# A nanobody against a Flectobacillus gliding motility-associated protein

The site on this gliding motility-associated C-terminal domain-containing protein from Flectobacillus poses a mixed chemical problem. Aromatic and aliphatic side chains lie among acidic and polar groups, and a binder must cover the former without stranding the latter away from water. All structures and binding effects here are predicted, not measured.

Target sequence: MNTFTPNEDGINDFWDLSDITTSFPNASVKLFNRWGNEVFNTNDYASNPFKGIIDDKEVKSSTYYYVIEIRKDWPTLTGYLTVIK

Starting nanobody: QVQLVESGGGSVQAGGSLRLSCAASGNTSSVEVYGWFRQGPGKEREGVASIRTSDGSTYYTDSVKGRFTISQDNAKNTIYLQMNSLKPEDTAMYFCAGIAPNPDSGEVFIFRVYWGRGTQVTVSS

Modelled complex:
């Protein structure tokens, strides 16, 4: 299970997909909350990483479902992301 | 850690066939997707074919559909690209890639992308 701690101490303050985005800069990244609502979506993750903020508000500790499409013609990567505050 | 070593490149005339191999070693059981990429002279690296390790599902770029086949031999930890009906525009350096969850501790990168050094394919008309 993937986990990050967006507490603004300069360490692990965003969900770091740098190795993917270096190789595949146009990868699509989506996050869904536990009710299935899409709460994060970008096709430029390097410029717009998820920092534990939705609608300009810090989220509480929670688990999200991620969907990463690294290329249109490739299988998606899926799983759960846990934010711990 | 995963290491990838490509082989099987070479020169062939248009219409010919080649089979590329990508030997994987290290923590290969963690790899979720293997793929083949290629880069022609002066061009950006482009995806060619990929395979999901869990169910064997495959994907191909449009320009190679029907001509190229990706496959995996789990016993040998080897990924193949069978290339048939080769065209001069298939000339490129071919790279194997693997995508796996970050194996470590740090949580700095959720996934790692592993690349081989490449093998040259040259198709003459």
């Amino acid at each position: 299970m993937n986990t990050f701690t967006p507490n603004e101490d300069g360490i692990n303050d965003f969900w770091d997909l740098s190795d993917i985005t270096t190789s595949f800069p146009n990868a699509s990244v989506k996050l869904f909350n536990r009710w299935g609502n899409e709460v994060f979506n970008t096709n430029d993750y390097a410029s717009n990483p998820f920092k534990g903020i939705i609608d300009d508000k810090e989220v509480k500790s929670s688990t999200y479902y991620y969907v990463i499409e690294i290329r249109k013609d490739w299988p998606t990567l899926t799983g759960y992301l846990t934010v711990i505050k | 850690q995963v290491q990838l070593v490509e082989s099987g490149g070479g020169s062939v005339q248009a219409g010919g066939s080649l089979r590329l191999s990508c030997a994987a070693s290290g923590n290969t059981s963690s790899v979720e997707v293997y793929g083949w990429f290629r880069q022609g002279p002066g061009k950006e690296r482009e995806g060619v074919a990929s395979i999901r390790t869990s169910d064997g599902s495959t994907y191909y770029t449009d320009s190679v559909k029907g001509r190229f086949t990706i496959s995996q031999d789990n016993a040998k930890n080897t990924i193949y690209l069978q290339m048939n009906s080769l065209k001069p525009e298939d000339t490129a350096m071919y790279f194997c890639a693997g995508i796996a969850p970050n194996p470590d501790s740090g949580e700095v990168f959720i996934f790692r992308v592993y690349w081989g050094r490449g093998t040259q394919v040259t198709v003459s008309s």

Numbering is sequential along each chain, not by an antibody scheme. Every substitution is in the binder and is made on the running best, initially the starting nanobody.

## E107Q and V113S

In CDR3, Glu107 grazes the target's Thr3 and Asn12. Val113 packs against Ile20, Ser23 and Phe24, and its backbone hydrogen-bonds to Asp19. The modeled complex suggests that the pair loosens binding. No reliable pose emerges. Losing valine's nonpolar surface is a plausible cause, though neither substitution is isolated.

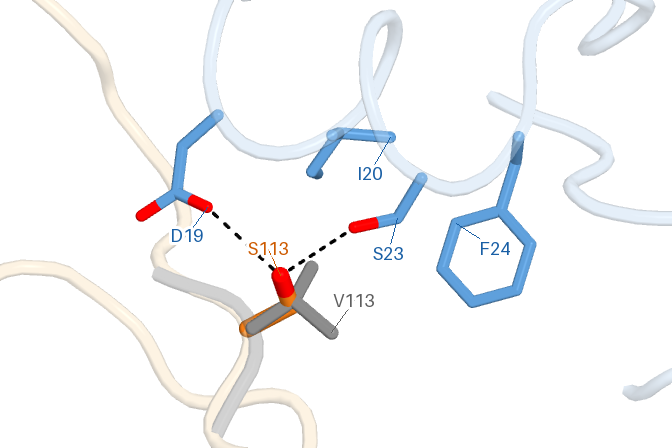
V113S near Asp19, Ile20, Ser23 and Phe24, with the old side chain gray, the new one orange and target residues blue. Dashes in these pictures mark polar contacts in a single prediction; the description keeps to bonds found in a majority of the models.

## R112A and V113G

Arg112, beside Val113 in CDR3, forms a salt bridge with the target's Asp19. According to the structural model, these substitutions decrease binding. The pose is again uncertain. Lost charge pairing, lost packing or glycine's flexibility could each contribute.

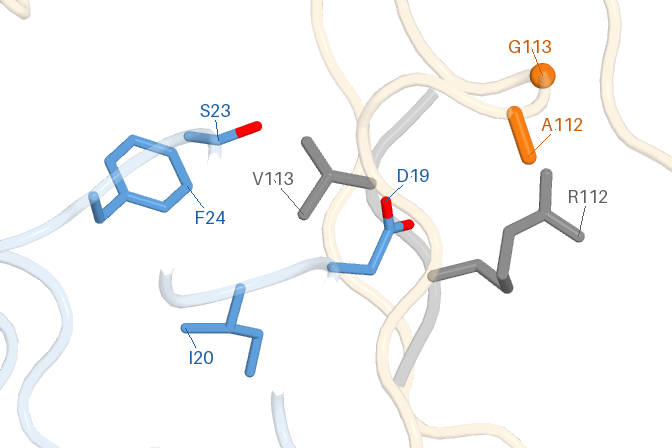
R112A and V113G laid onto the earlier pose, near target Asp19, Ile20, Ser23 and Phe24.

## V108Q

Val108 in CDR3 only brushes the target's Asp16. With V108Q in place, the target is predicted to be engaged better, and this becomes the running best. Gln108 packs on Trp15 and Asp16 and hydrogen-bonds to the backbone of Phe14 and Asp16. The binder's Phe109 also gains backbone pairing with Thr3 and packing on Trp15. The longer, amide-tipped side chain seems to reach polar groups that valine cannot satisfy.

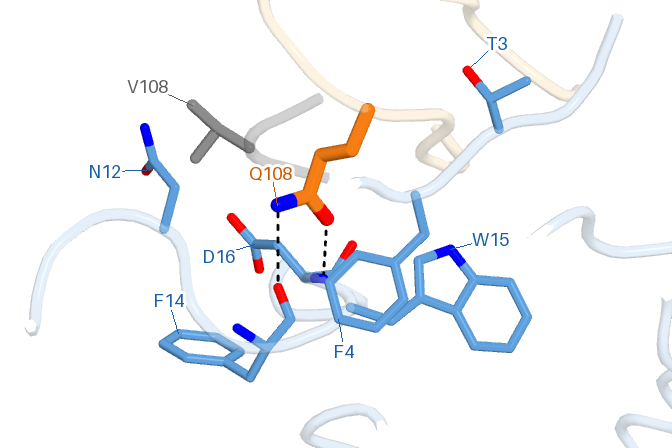
V108Q, with the old binder laid onto the new pose, near target Phe14, Trp15 and Asp16.

## S105T

Ser105 in CDR3 makes no lasting target contact. Relative to the running best, predicted binding persists essentially unchanged. Thr105 also stays clear of the target and is not kept.

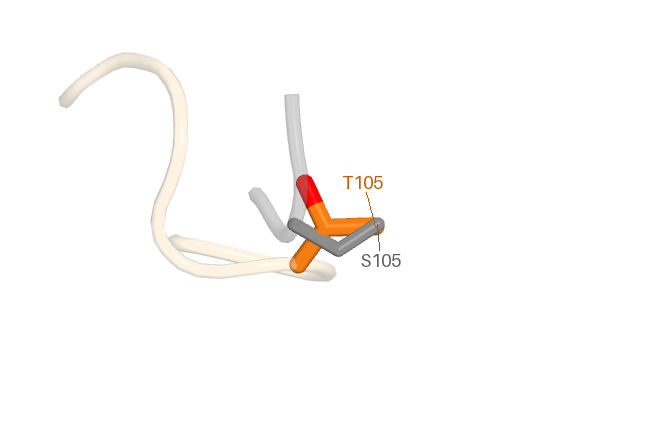
S105T, with no target residue close enough to draw.

## F109Y

Phe109 in CDR3 packs against the target's Asn2, Trp15 and Tyr66, with backbone hydrogen bonds to Thr3 and Trp15. Per the model, F109Y probably lowers affinity. Tyr109 lies against Asp19 instead, the binder's Ile110 takes over Asn2 and Trp15 and pairs with the Asp16 backbone, and Gln108 loses its backbone partners. The added hydroxyl may fit poorly at the original site, shifting the loop's register.

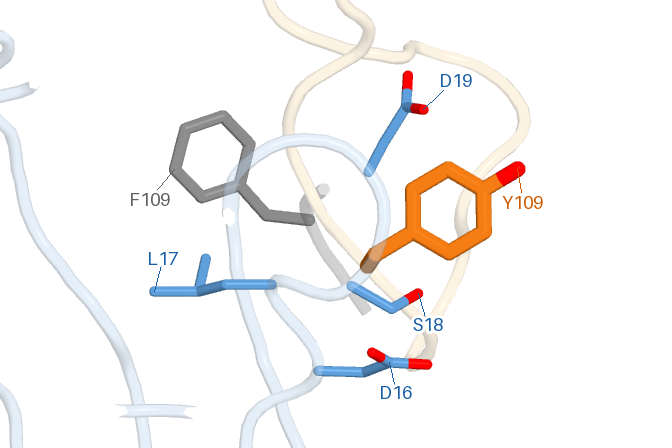
F109Y, with the old binder laid onto the new pose, near target Asp16, Leu17, Ser18 and Asp19.

## Y59W and F111N

Tyr59 in CDR2 rests on the target's Asp73 and Trp74, while Phe111 in CDR3 sits among Ile20, Tyr66, Ile68 and Leu77. The modeled complex suggests that the pair loosens binding sharply. No dependable pose remains. A small amide seems ill suited to that hydrophobic cluster, but the bulkier Trp59 may share responsibility.

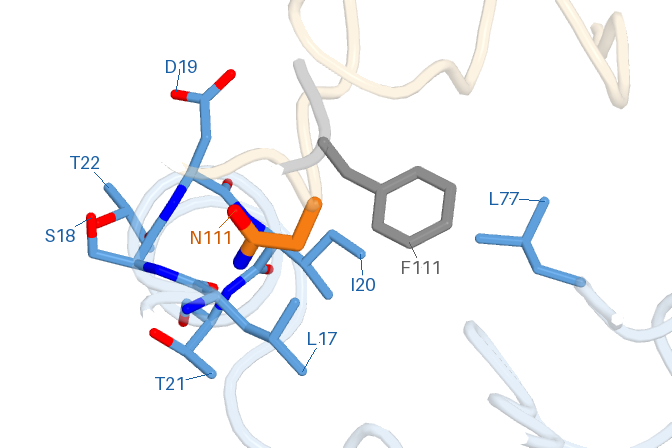
F111N laid onto the earlier pose, near target Leu17, Ile20 and Leu77.

## F111H

Here Phe111, with the same hydrophobic neighbors, changes alone. According to the structural model, F111H greatly decreases binding. The binder cannot be placed with confidence. Histidine keeps a flat ring but is smaller and polar, so this site appears to need nonpolar bulk beyond aromaticity alone.

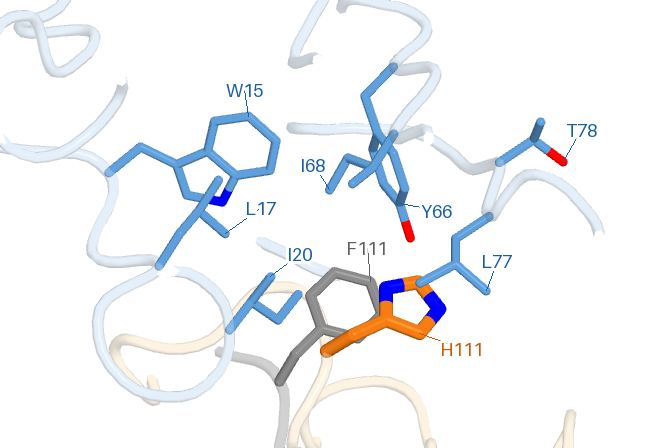
F111H near target Ile20, Tyr66, Ile68 and Leu77.

## V33N and I99R

Val33 in CDR1 touches the target's Trp74, and Ile99 in CDR3 contacts Phe24, Ile70 and Leu77. With both substitutions in place, the target is predicted to be engaged far worse. There is no trustworthy pose. Burying either an amide or a charge against these nonpolar residues could be costly.

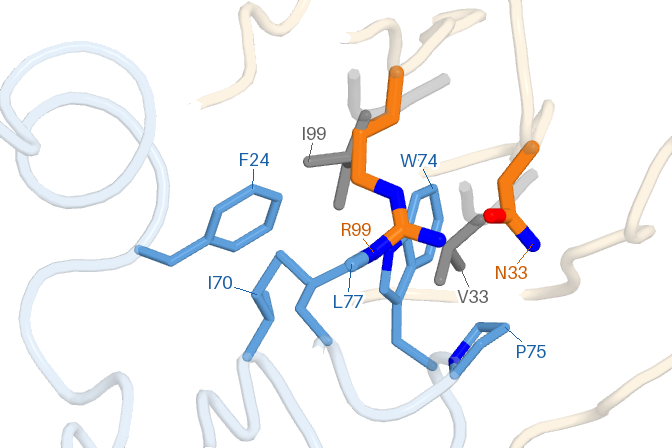
V33N and I99R near target Phe24, Ile70, Trp74 and Leu77.

## V33I and S105T

Val33 packs on the target's Trp74, while Ser105 has no stable partner. Relative to the running best, predicted binding improves, and both substitutions are carried forward. Ile33 keeps Trp74 and also reaches Leu77; Thr105 remains out of contact. Since S105T alone made little difference, isoleucine's extra carbon is the likely source of the gain.

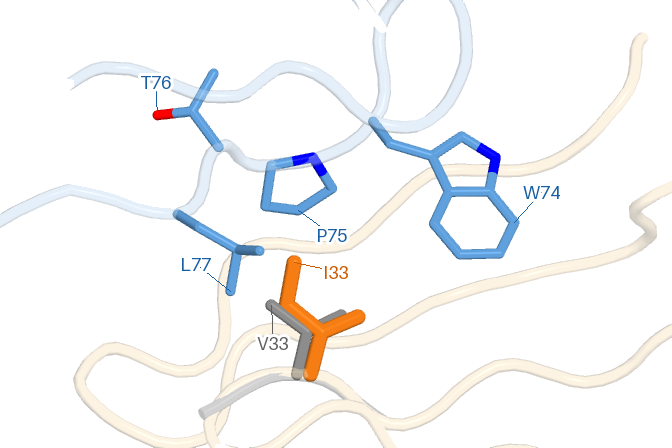
V33I near target Trp74, Pro75, Thr76 and Leu77.

## I33K and V113S

Ile33 spans the target's Trp74 and Leu77, and Val113 covers Ile20, Ser23 and Phe24. Per the model, this pair probably lowers affinity a great deal. No convincing pose is found. Both substitutions put polar groups on hydrophobic surfaces, and their effects cannot be separated.

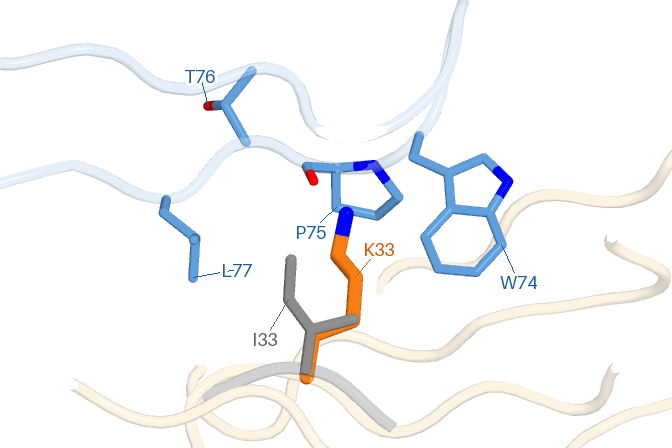
I33K laid onto the earlier pose, near target Trp74, Pro75, Thr76 and Leu77.

## P103R

Pro103 in CDR3 has no consistent target contact. The modeled complex suggests that P103R tightens binding, making this the running best. Arg103 has no consistent partner at this stage either, so contacts do not explain the gain.

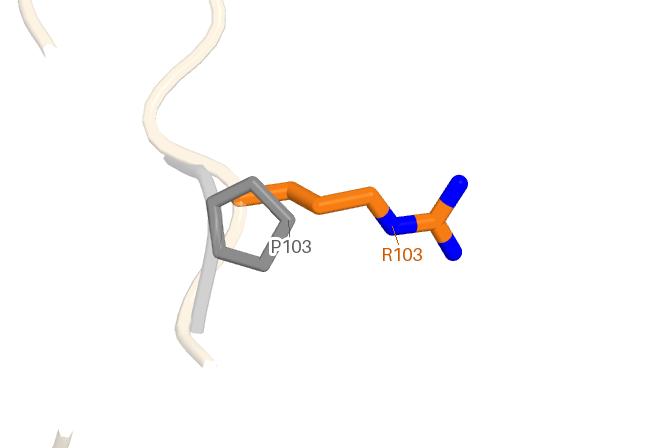
P103R, with no target residue close enough to draw.

## E107Y

Glu107 now hydrogen-bonds to the target's Asn12. According to the structural model, E107Y leaves binding about the same. Tyr107 packs against Asn12, apparently an even trade, and is not adopted.

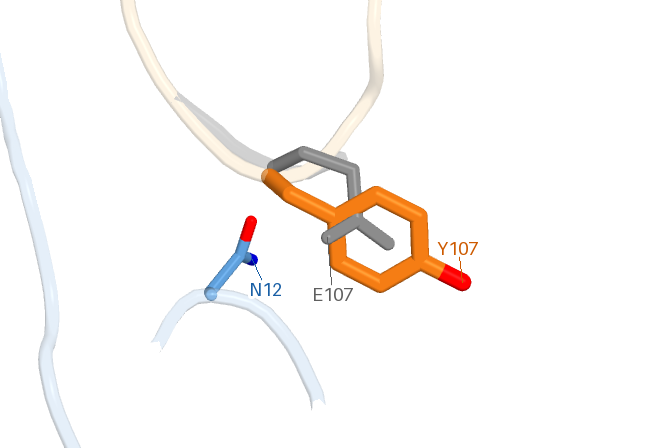
E107Y beside target Asn12.

## E32Y

Glu32 in CDR1 lies against the target's Leu77. With E32Y in place, the target is predicted to be engaged worse. Tyr32 still touches Leu77, and the binder's Glu107 gains a backbone hydrogen bond to Thr3. These contacts do not account for the loss, though the ring may be too bulky here.

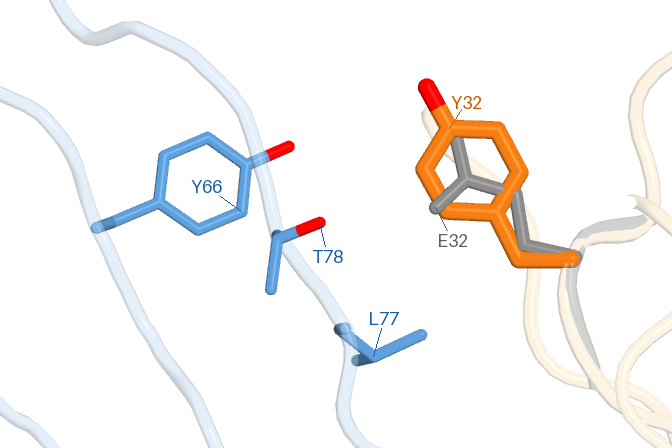
E32Y near target Tyr66, Leu77 and Thr78.

## E32A

The same Glu32, against the target's Leu77, is now shortened. Relative to the running best, predicted binding holds roughly steady. Ala32 scarcely reaches Leu77, suggesting that this contact contributes little. Glutamate stays.

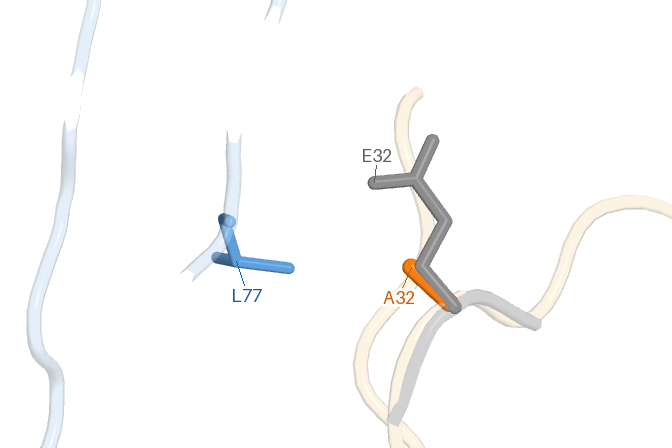
E32A beside target Leu77.

## I99T

Ile99 currently packs on the target's Ile70 and Leu77. Per the model, I99T probably does not alter affinity appreciably. Thr99 retains Leu77 but loses Ile70, so a smaller branched residue seems tolerable. It is not carried forward.

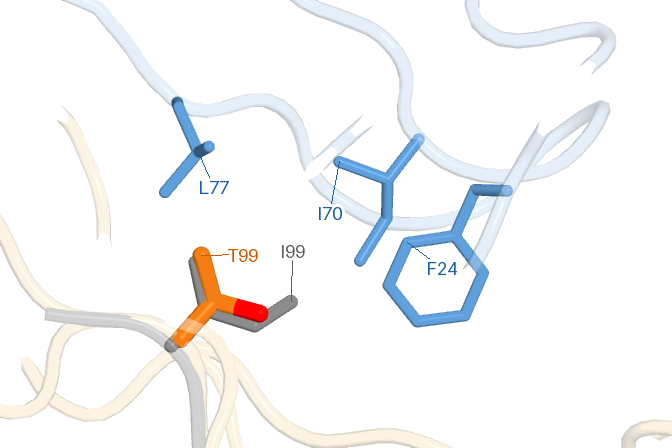
I99T near target Phe24, Ile70 and Leu77.

## D104G

Asp104 in CDR3 holds no steady contact with the target. The modeled complex suggests that D104G tightens binding, and it joins the running best. Gly104 is also out of contact. Added backbone freedom or the removal of a charge might help, but the contacts offer no explanation.

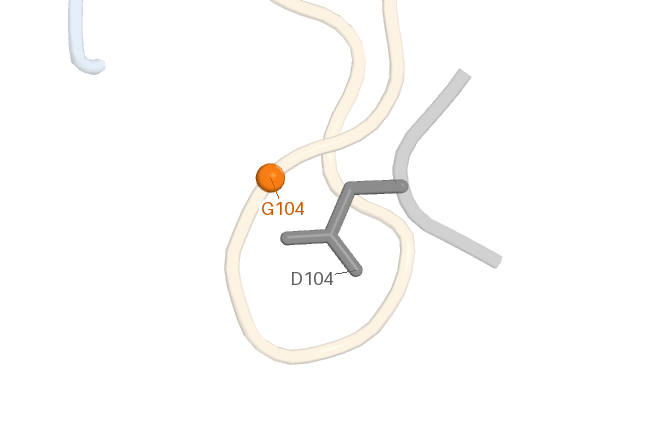
D104G, with the old binder laid onto the new pose and no target residue close enough to draw.

## I110L

Ile110 in CDR3 rests on the target's Asp16. According to the structural model, I110L leaves binding largely unaffected. Leu110 only skims Trp15 and Asp16, so exact shape seems unimportant here. Isoleucine stays.

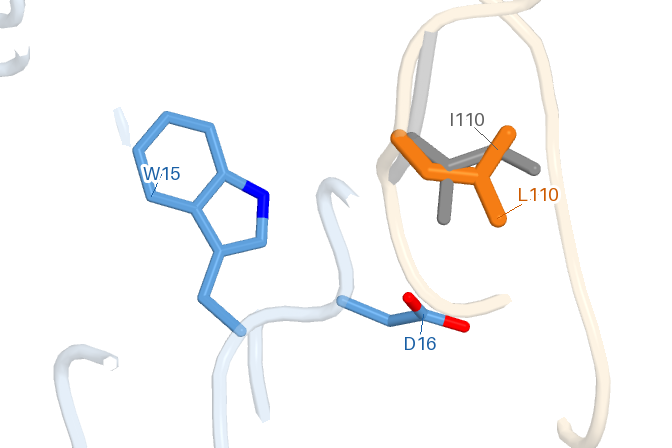
I110L near target Trp15 and Asp16.

## E107S

Glu107 has no persistent target partner in the current pose. With E107S in place, the target is predicted to be engaged about as well as before. Ser107 finds no partner either and is not kept. Removing negative charge from this loop does not appear to help everywhere.

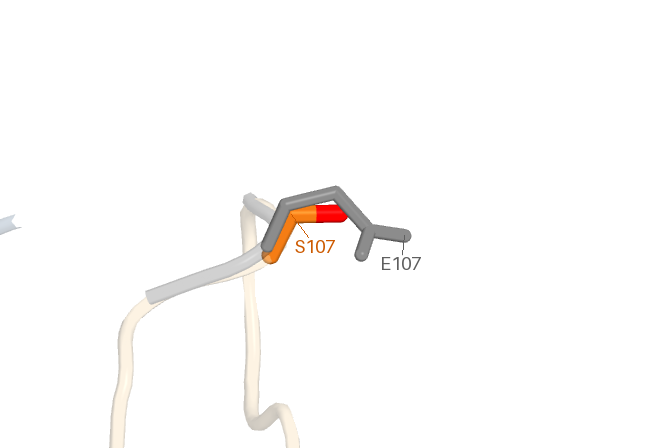
E107S, with no target residue close enough to draw.

## R112K

Arg112 now makes only glancing contact with the target's Asp19. Relative to the running best, predicted binding is little changed. Lys112 packs on Asp19 and forms a salt bridge, whose benefit may be offset by the cost of shedding water. Arginine stays.

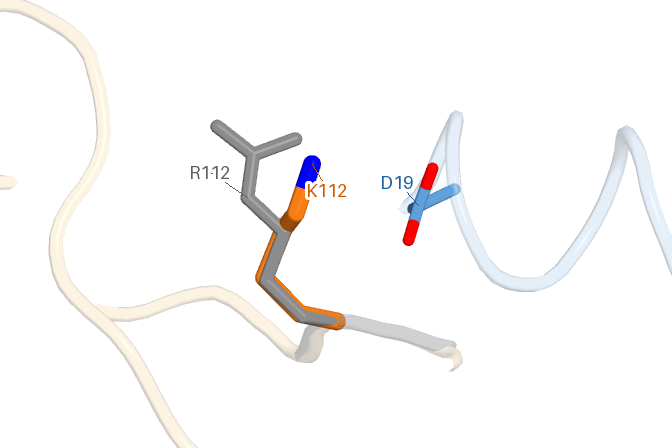
R112K beside target Asp19.

## The final design and the target's preferences

The best design overall carries V33I, P103R, D104G, S105T and V108Q. It has a confidently modeled interface and is predicted to bind far better than the start.

Final nanobody: QVQLVESGGGSVQAGGSLRLSCAASGNTSSVEIYGWFRQGPGKEREGVASIRTSDGSTYYTDSVKGRFTISQDNAKNTIYLQMNSLKPEDTAMYFCAGIAPNRGTGEQFIFRVYWGRGTQVTVSS

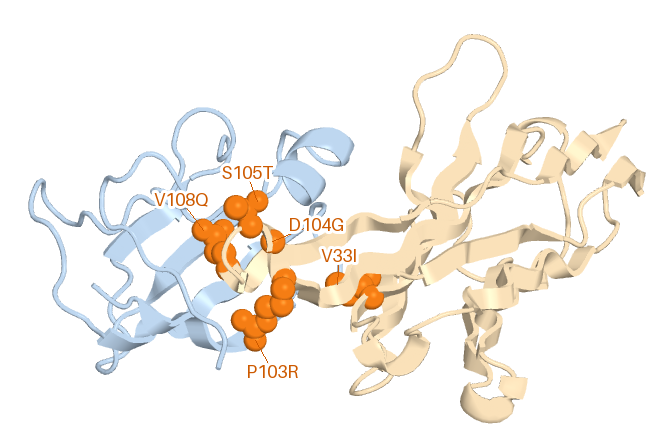
The final complex, with the target pale blue, the binder pale orange and side chains that differ from the start as orange spheres.

The predictions favor a hydrophobic core, with the binder's Phe111 among the target's Ile20, Tyr66, Ile68 and Leu77, Ile33 across Trp74 and Leu77, and Val113 on Ile20 and Phe24. The binder's Phe37, Tyr59 and Trp115 extend this packing in the model, although none is varied alone.

Along the target's N-terminal stretch, they favor Gln108, whose amide meets Asn12 and the backbone of Phe14 and Asp16, and Phe109 against Trp15. Arg103 and Gly104 are also preferred, for less certain reasons, although Arg103 does reach the target's Met1 backbone in the final model. Positions 107, 110 and 112 accept the individual replacements tried with no clear gain, as do 99 with threonine and 32 with alanine.

The predictions argue against a polar side chain at 111 and tyrosine at 32 or 109. Polar or charged residues at 33, serine or glycine at 113, and arginine at 99 also look risky, though that evidence comes only from paired substitutions.